Mutating a nanobody against ribosome-binding factor A

The surface this nanobody covered on ribosome-binding factor A from Oscillospiraceae took in parts of several helices, a strand and nearby loops, mixing hydrophobic and charged side chains. Nothing here was made or assayed, so all structures and binding outcomes are predictions.

Target: MASTKIERLNEDIKRELISIVSQMKDPRLDCFLTIMRVETAPDLTNAKVHISVLEGDQACEDAIKALKKGQGFIRGELSKRLHIKRSPEFTFVKDEGAAYAQKINEILRNINKNDN

Starting nanobody: QVQLVESGGGLVQAGDSLRLSCAASGLTFSERGMGWFRQAPGREREFVASISKSGSTAYGTDSVKGRFAISRDNAKNTMYLQMNSLKPEDTAVYYCAAKIGPVLTPGSLYWGQGTQVTVSS

Predicted complex (target, then binder):
Amino acid sequence: MASTKIERLNEDIKRELISIVSQMKDPRLDCFLTIMRVETAPDLTNAKVHISVLEGDQACEDAIKALKKGQGFIRGELSKRLHIKRSPEFTFVKDEGAAYAQKINEILRNINKNDN
Amino acid sequence: QVQLVESGGGLVQAGDSLRLSCAASGLTFSERGMGWFRQAPGREREFVASISKSGSTAYGTDSVKGRFAISRDNAKNTMYLQMNSLKPEDTAVYYCAAKIGPVLTPGSLYWGQGTQVTVSS
């Protein structure tokens, strides 16, 4: 089904974006940032990425600018990892959904990650 | 092995001040964003304050702004939270956290064990 295929693609992109963004060094990404969801257009040319930042709206806008500046790196890495010829063009936006609070609380409850 | 150890909590009266410390080891402290979180009994853990590796600060709520000040001393691998004009509503366990990477996921933070702050009226 087309919706199932797009939903799977969205989750794959989200997983890889988390990994790729974690490697980026831009100081504006030095904040408590969450990738909330990915929405890929049906023609696969564009995807909207919903971002949230605990530090507030200004920090979120700064992080979005950093992600936009890094889009070439992000798309290049994504193409390699997903084995696709061309990644969608990403639009990074502030997340305004109610699910933000639930997702952040879920992450904060996971307190057992002092790894060796 | 990464360790974050909070200290400086205790029982105080409303209007008092406390300074919390978070001593870090097993990581490159100067290259990591840090934060303070707190959790009162029966409530969700909430964001209190953060400080970037460059020293930029942010605060969670208006009631915390102006009363609390976060700082860091990279030479001592220590982050601080100065808490002034304490109120009973500030009663909570305070946790320090260190970022592993820029994106929050399960396992993306190192956490301390917490220090209790109790503010009686």

Numbering runs sequentially along each chain, without an antibody scheme. Mutated positions belong to the binder, and the residues they touch belong to the target. The template is the best design so far, initially the starting nanobody.

1. S to L at position 50 replaced a CDR2 serine that lay against F32 and hydrogen-bonded to E55. With leucine introduced, the model showed looser binding. The pose shifted, and L50 met F32, L54 and I104. Losing the hydrogen bond and pulling binder F37 off F32 and L54 may have outweighed that packing.

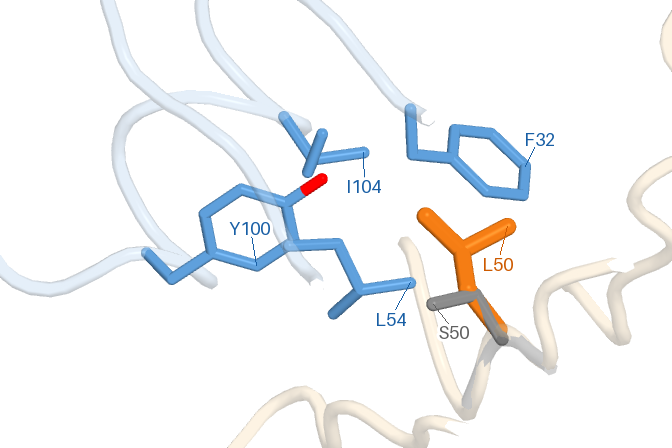
S to L at position 50 near target F32, L54 and I104, with the old binder overlaid on the new pose (old side chain gray, new orange, target blue). The close-ups each come from a single predicted structure, whose polar contacts are dashed; the discussion ignores those that don't recur across predictions.

2. In CDR3, this mutant combined P to W at position 102, L to V at 104 and P to T at 106. P102 had touched V21, S22 and L29; the other two had touched I107, and L104 also bonded backbone to backbone with L33. The predicted call was no real difference. W102 hydrogen-bonded to the S22 backbone and V104 kept the L33 bond, but both I107 contacts went, so gains and losses perhaps cancelled.

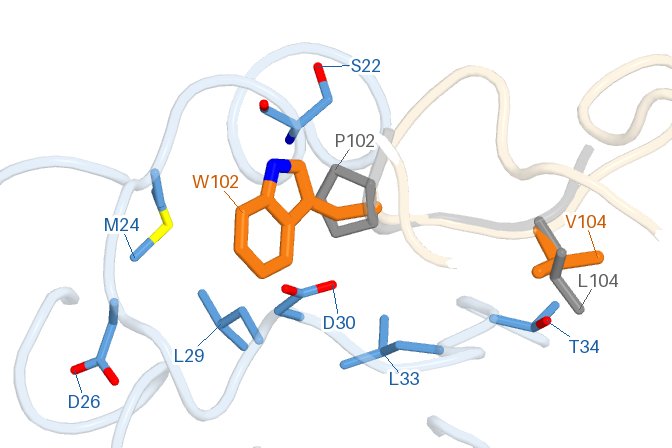
P to W at position 102 and L to V at 104, near target S22, L29 and L33.

3. G to F at position 35 put a ring where a CDR1 glycine had grazed F32. Relative to the template, the predicted interaction was far weaker. No reliable pose emerged; possibly the ring lacked room in this setting.

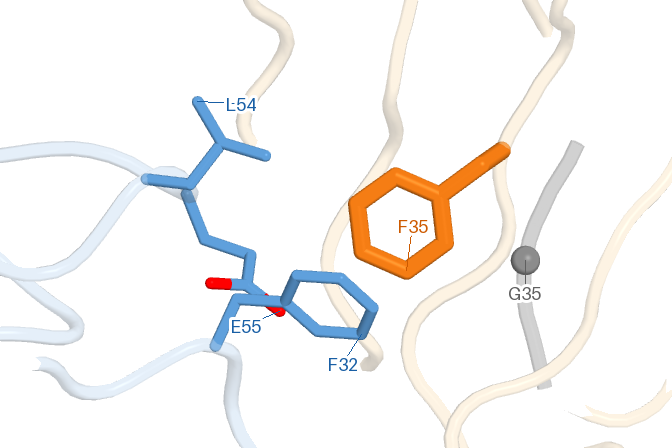
G to F at position 35, near target F32, L54 and E55.

4. Next came A to L at position 58, P to I at 102 and G to P at 107. A58 had rested on E55, P102 on V21, S22 and L29, and G107 had brushed K113. This sequence was predicted to bind much more loosely. The model could not place it confidently, leaving the culprit unknown.

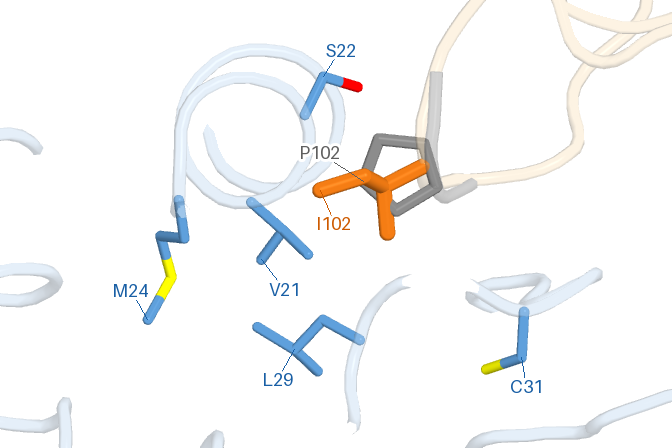
P to I at position 102, near target V21, S22 and L29.

5. This mutant carried K to Q at position 53, V to F at 103 and L to H at 109. The old residues had respectively made a backbone hydrogen bond to D30, nestled against I18, V21 and L33, and touched F32. In their replacements' presence, modelled binding appeared greatly diminished. Without a dependable pose, disturbed hydrophobic packing was only a guess.

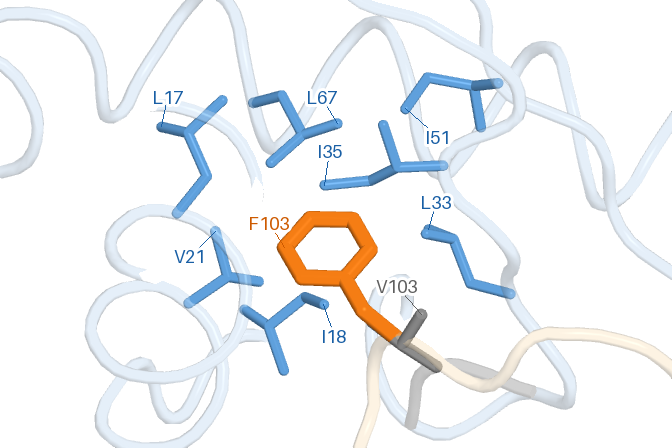
V to F at position 103, near target I18, V21 and L33.

6. V to W at position 103 came with L to V at 104 and G to H at 107, altering residues that had touched the I18 patch, L33 and I107, and (faintly) K113. Versus the template, this was predicted to be the weaker binder. W103 reached further, to T34 and I35, and V104 kept the L33 bond. However, binder K99 lost its salt bridge to D30 and binder T105 left I18, hinting that the loop had been displaced.

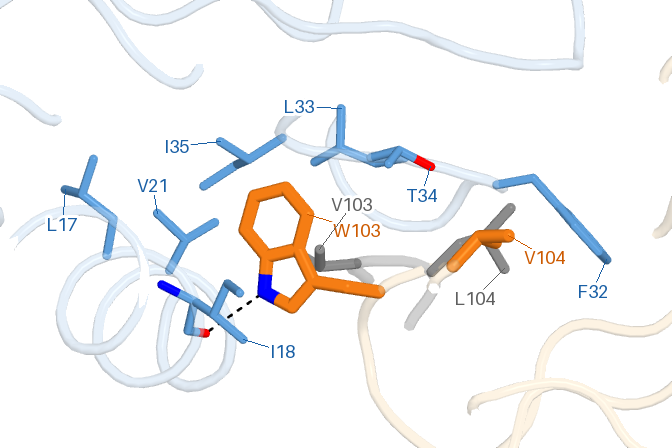
V to W at position 103 and L to V at 104, near target I18, L33 and T34.

7. P to V at position 102 alone changed the residue lying on V21, S22 and L29. With valine introduced, the model showed tighter binding, and this became the template. The partners were unchanged, so contacts did not explain the gain. Valine may have kept the hydrophobic fit while freeing the backbone from proline's ring.

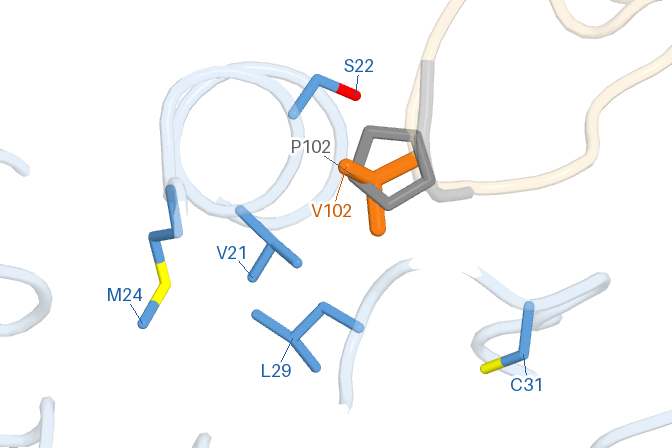
P to V at position 102, near target V21, S22 and L29.

8. G to D at position 35, G to R at 107 and Y to R at 110 added charges where the old residues had skimmed F32, N110 and K113, and N114, respectively. The predicted call was far worse, with no trustworthy pose. Aspartate near F32 and E55, or arginine near K113, could have been unfavorable.

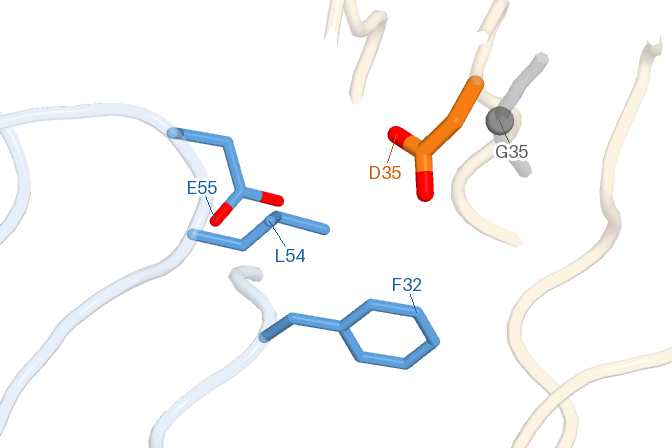
G to D at position 35, near target F32, L54 and E55.

9. S to T at position 52, T to S at 57 and L to I at 109 were all conservative. S52 had touched D30, T57 nothing consistently, and L109 F32. Relative to the template, the predicted interaction was stronger, and all three were carried forward. T52 stayed on D30, I109 only grazed F32 and its neighbors, and binder Y59 picked up E55. Binder K99 lost its salt bridge, and the contacts offered no clear reason for the gain.

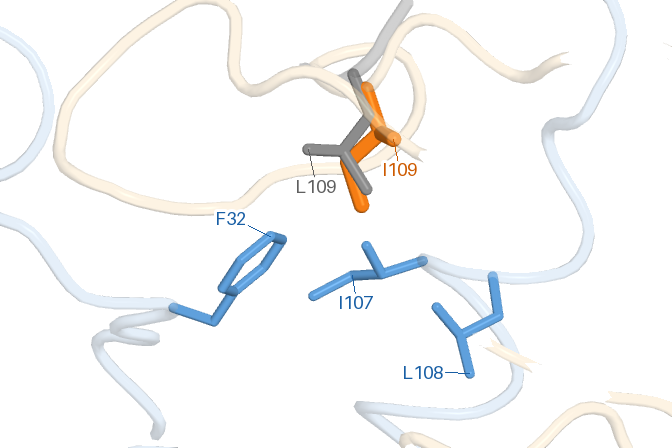
L to I at position 109, near target F32, I107 and L108.

10. In CDR1, T to A at position 28 joined G to A at 33 and G to F at 35. T28 had no lasting contact, while the glycines had brushed D30 and F32. This sequence was predicted to bind far more loosely. F35 reached F32, but the pose moved and binder S50 lost F32 and E55, apparently without enough compensation.

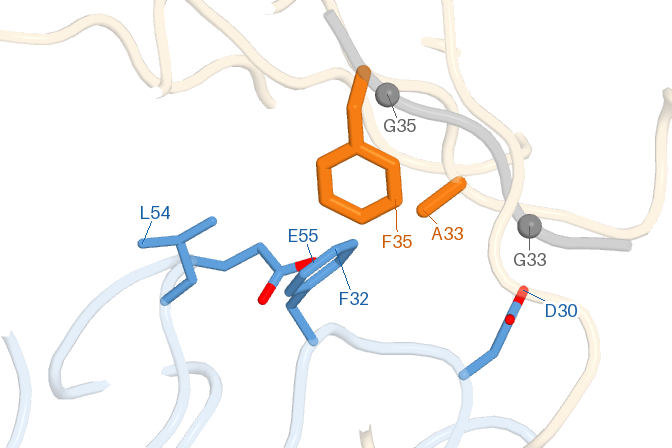
G to A at position 33 and G to F at 35, near target D30 and F32.

11. Here the mutations were K to W at position 99, V to S at 102 and Y to S at 110. K99 had lain along C31 and F32, hydrogen-bonding to the C31 backbone; V102 had touched V21 and S22, and Y110 N114. With these mutations present, modelled binding appeared sharply diminished. No pose was convincing, perhaps because several CDR3 contacts were disturbed together.

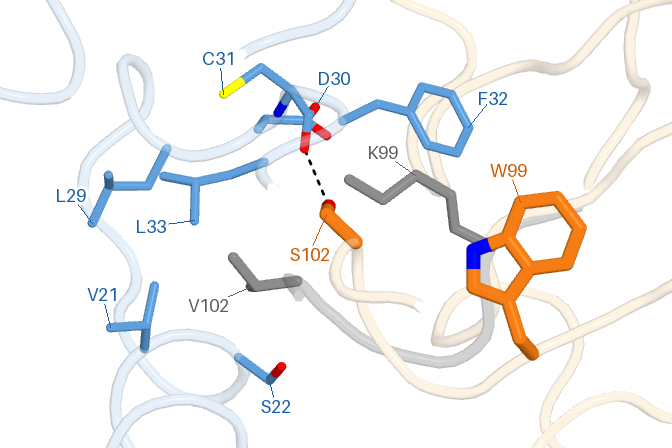
K to W at position 99 and V to S at 102, near target V21, C31 and F32.

12. G to A at position 33 and G to F at 35 returned, now with G to E at 107. These glycines had lightly touched D30, F32 and N110. Versus the template, this was predicted to be the stronger binder, and it took over. In a shifted pose, F35 covered F32, L54 and E55, binder Y59 gained Q58 and A59, and binder R45 hydrogen-bonded to N112. Binder S50 again lost its E55 bond, but the broader packing plausibly compensated. Mutant 10 differed only at 28 and 107, so those positions mattered, although neither held a steady contact.

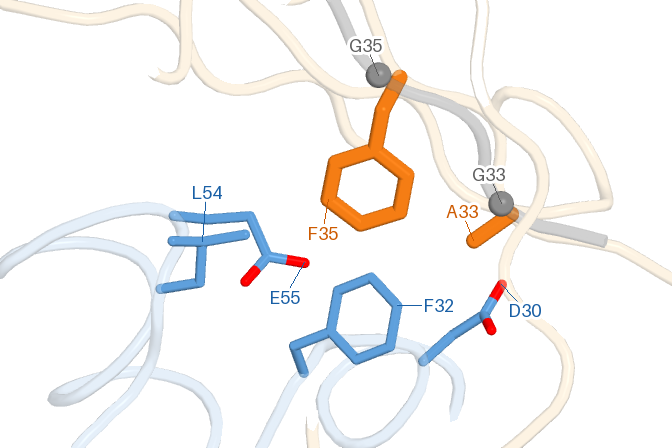
G to A at position 33 and G to F at 35, near target D30, F32, L54 and E55.

13. T to V at position 52, Y to H at 59 and V to F at 103 came next. T52 had touched D30 and V103 I18, while Y59 had spanned E55, Q58 and A59 and hydrogen-bonded to D62. With these introduced, the model showed far looser binding and no settled pose. The shorter histidine may have missed D62, though no mutation was isolated.

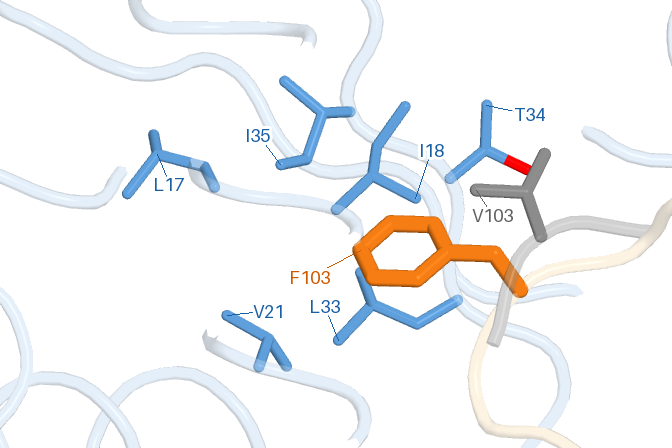
V to F at position 103, near target I18, V21 and L33.

14. T to F at position 52 and Y to W at 59 enlarged the residues on D30 and the E55 to D62 stretch, while T to A at 105 trimmed one grazing I107. The predicted call was much worse. Placement was uncertain; crowding or loss of the tyrosine hydroxyl might have contributed.

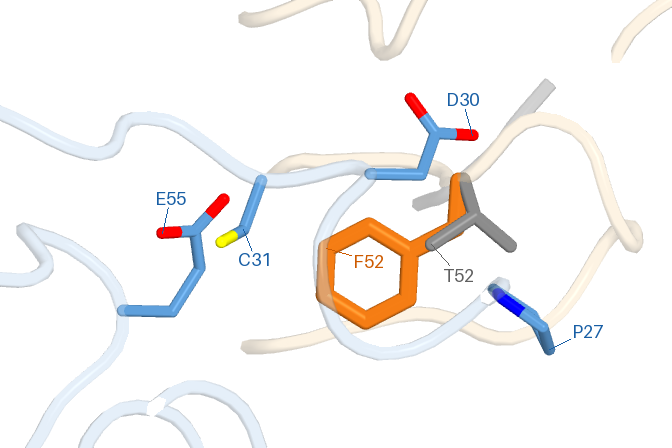
T to F at position 52, near target D30 and E55.

15. This mutant had K to H at position 53, K to A at 99 and I back to L at 109. K53 had contacted D30, K99 C31 and F32, and I109 F32. Relative to the template, the predicted interaction was much weaker, with no credible pose. Removing two lysines beside an acidic loop was one possible cause.

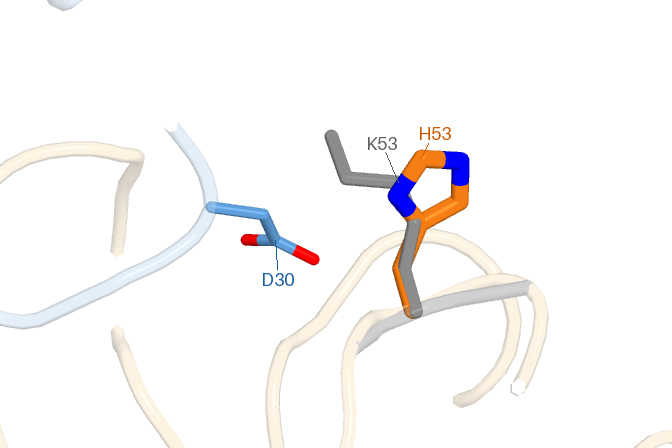
K to H at position 53 near target D30, with the mutant overlaid on the earlier pose.

16. T to N at position 52, G to Y at 101 and V to T at 103 changed residues touching D30, F32 (faintly) and I18. This sequence was predicted to bind much more loosely. N52 kept D30 and Y101 added little. T103 hydrogen-bonded to the L33 backbone, but both it and binder V102 left I18, suggesting that a polar bond poorly replaced hydrophobic cover.

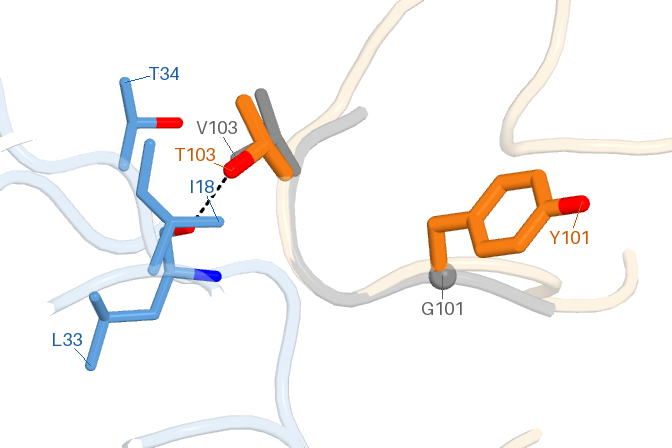
G to Y at position 101 and V to T at 103, near target I18, L33 and T34.

17. S to F at position 108 replaced a serine that just reached F32. In its presence, modelled binding appeared strongly diminished. F108 found no steady partner. Despite some gains elsewhere, binder F35 left L54 and E55 and binder Y59 left Q58, so the ring probably upset the fit indirectly.

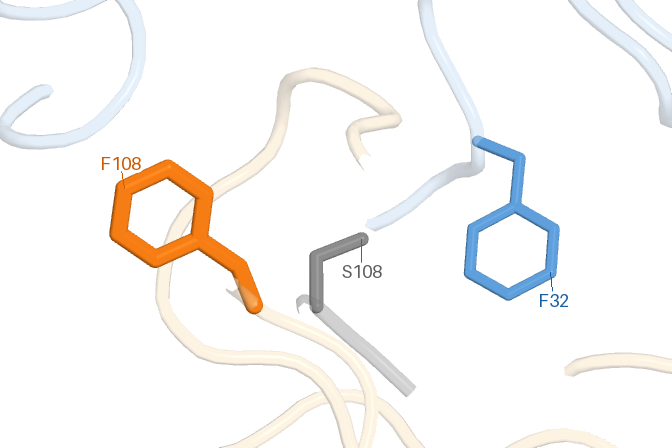
S to F at position 108, near target F32.

The best design was mutant 12, which also carried the mutations of mutants 7 and 9. It had a confidently modelled interface and was predicted to bind far better than the start.

Final nanobody: QVQLVESGGGLVQAGDSLRLSCAASGLTFSERAMFWFRQAPGREREFVASITKSGSSAYGTDSVKGRFAISRDNAKNTMYLQMNSLKPEDTAVYYCAAKIGVVLTPESIYWGQGTQVTVSS

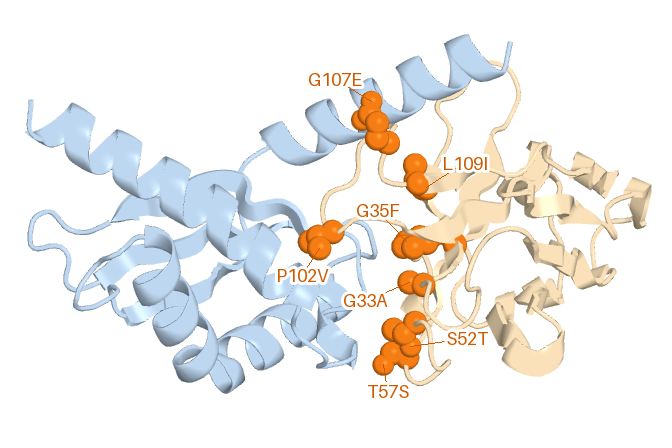
The final complex, with the target pale blue, the binder pale orange and side chains differing from the start as orange spheres.

Overall, the predictions favored hydrophobic cover of target F32 and L54, supplied by binder F35, F37, F47, L104 and I109, though F35 appeared in an improvement only alongside A33 and E107. They favored valines at binder 102 and 103 against target I18, V21 and S22, with a backbone bond to L33. On the target's I107 to N112 stretch, binder P106 and W111 provided packing, and Q39, E44 and R45 polar contacts. Near target D30 to F32, the preferred binder residues were a small threonine at 52 and lysines at 53 and 99, while tyrosine at 59 suited target E55 to D62.

The predictions argued against leucine at binder 50 and phenylalanine at 108. Less certainly, since these came only in combinations, they disfavored aromatic or polar residues at 103, aspartate at 35, and replacing either lysine or Y59.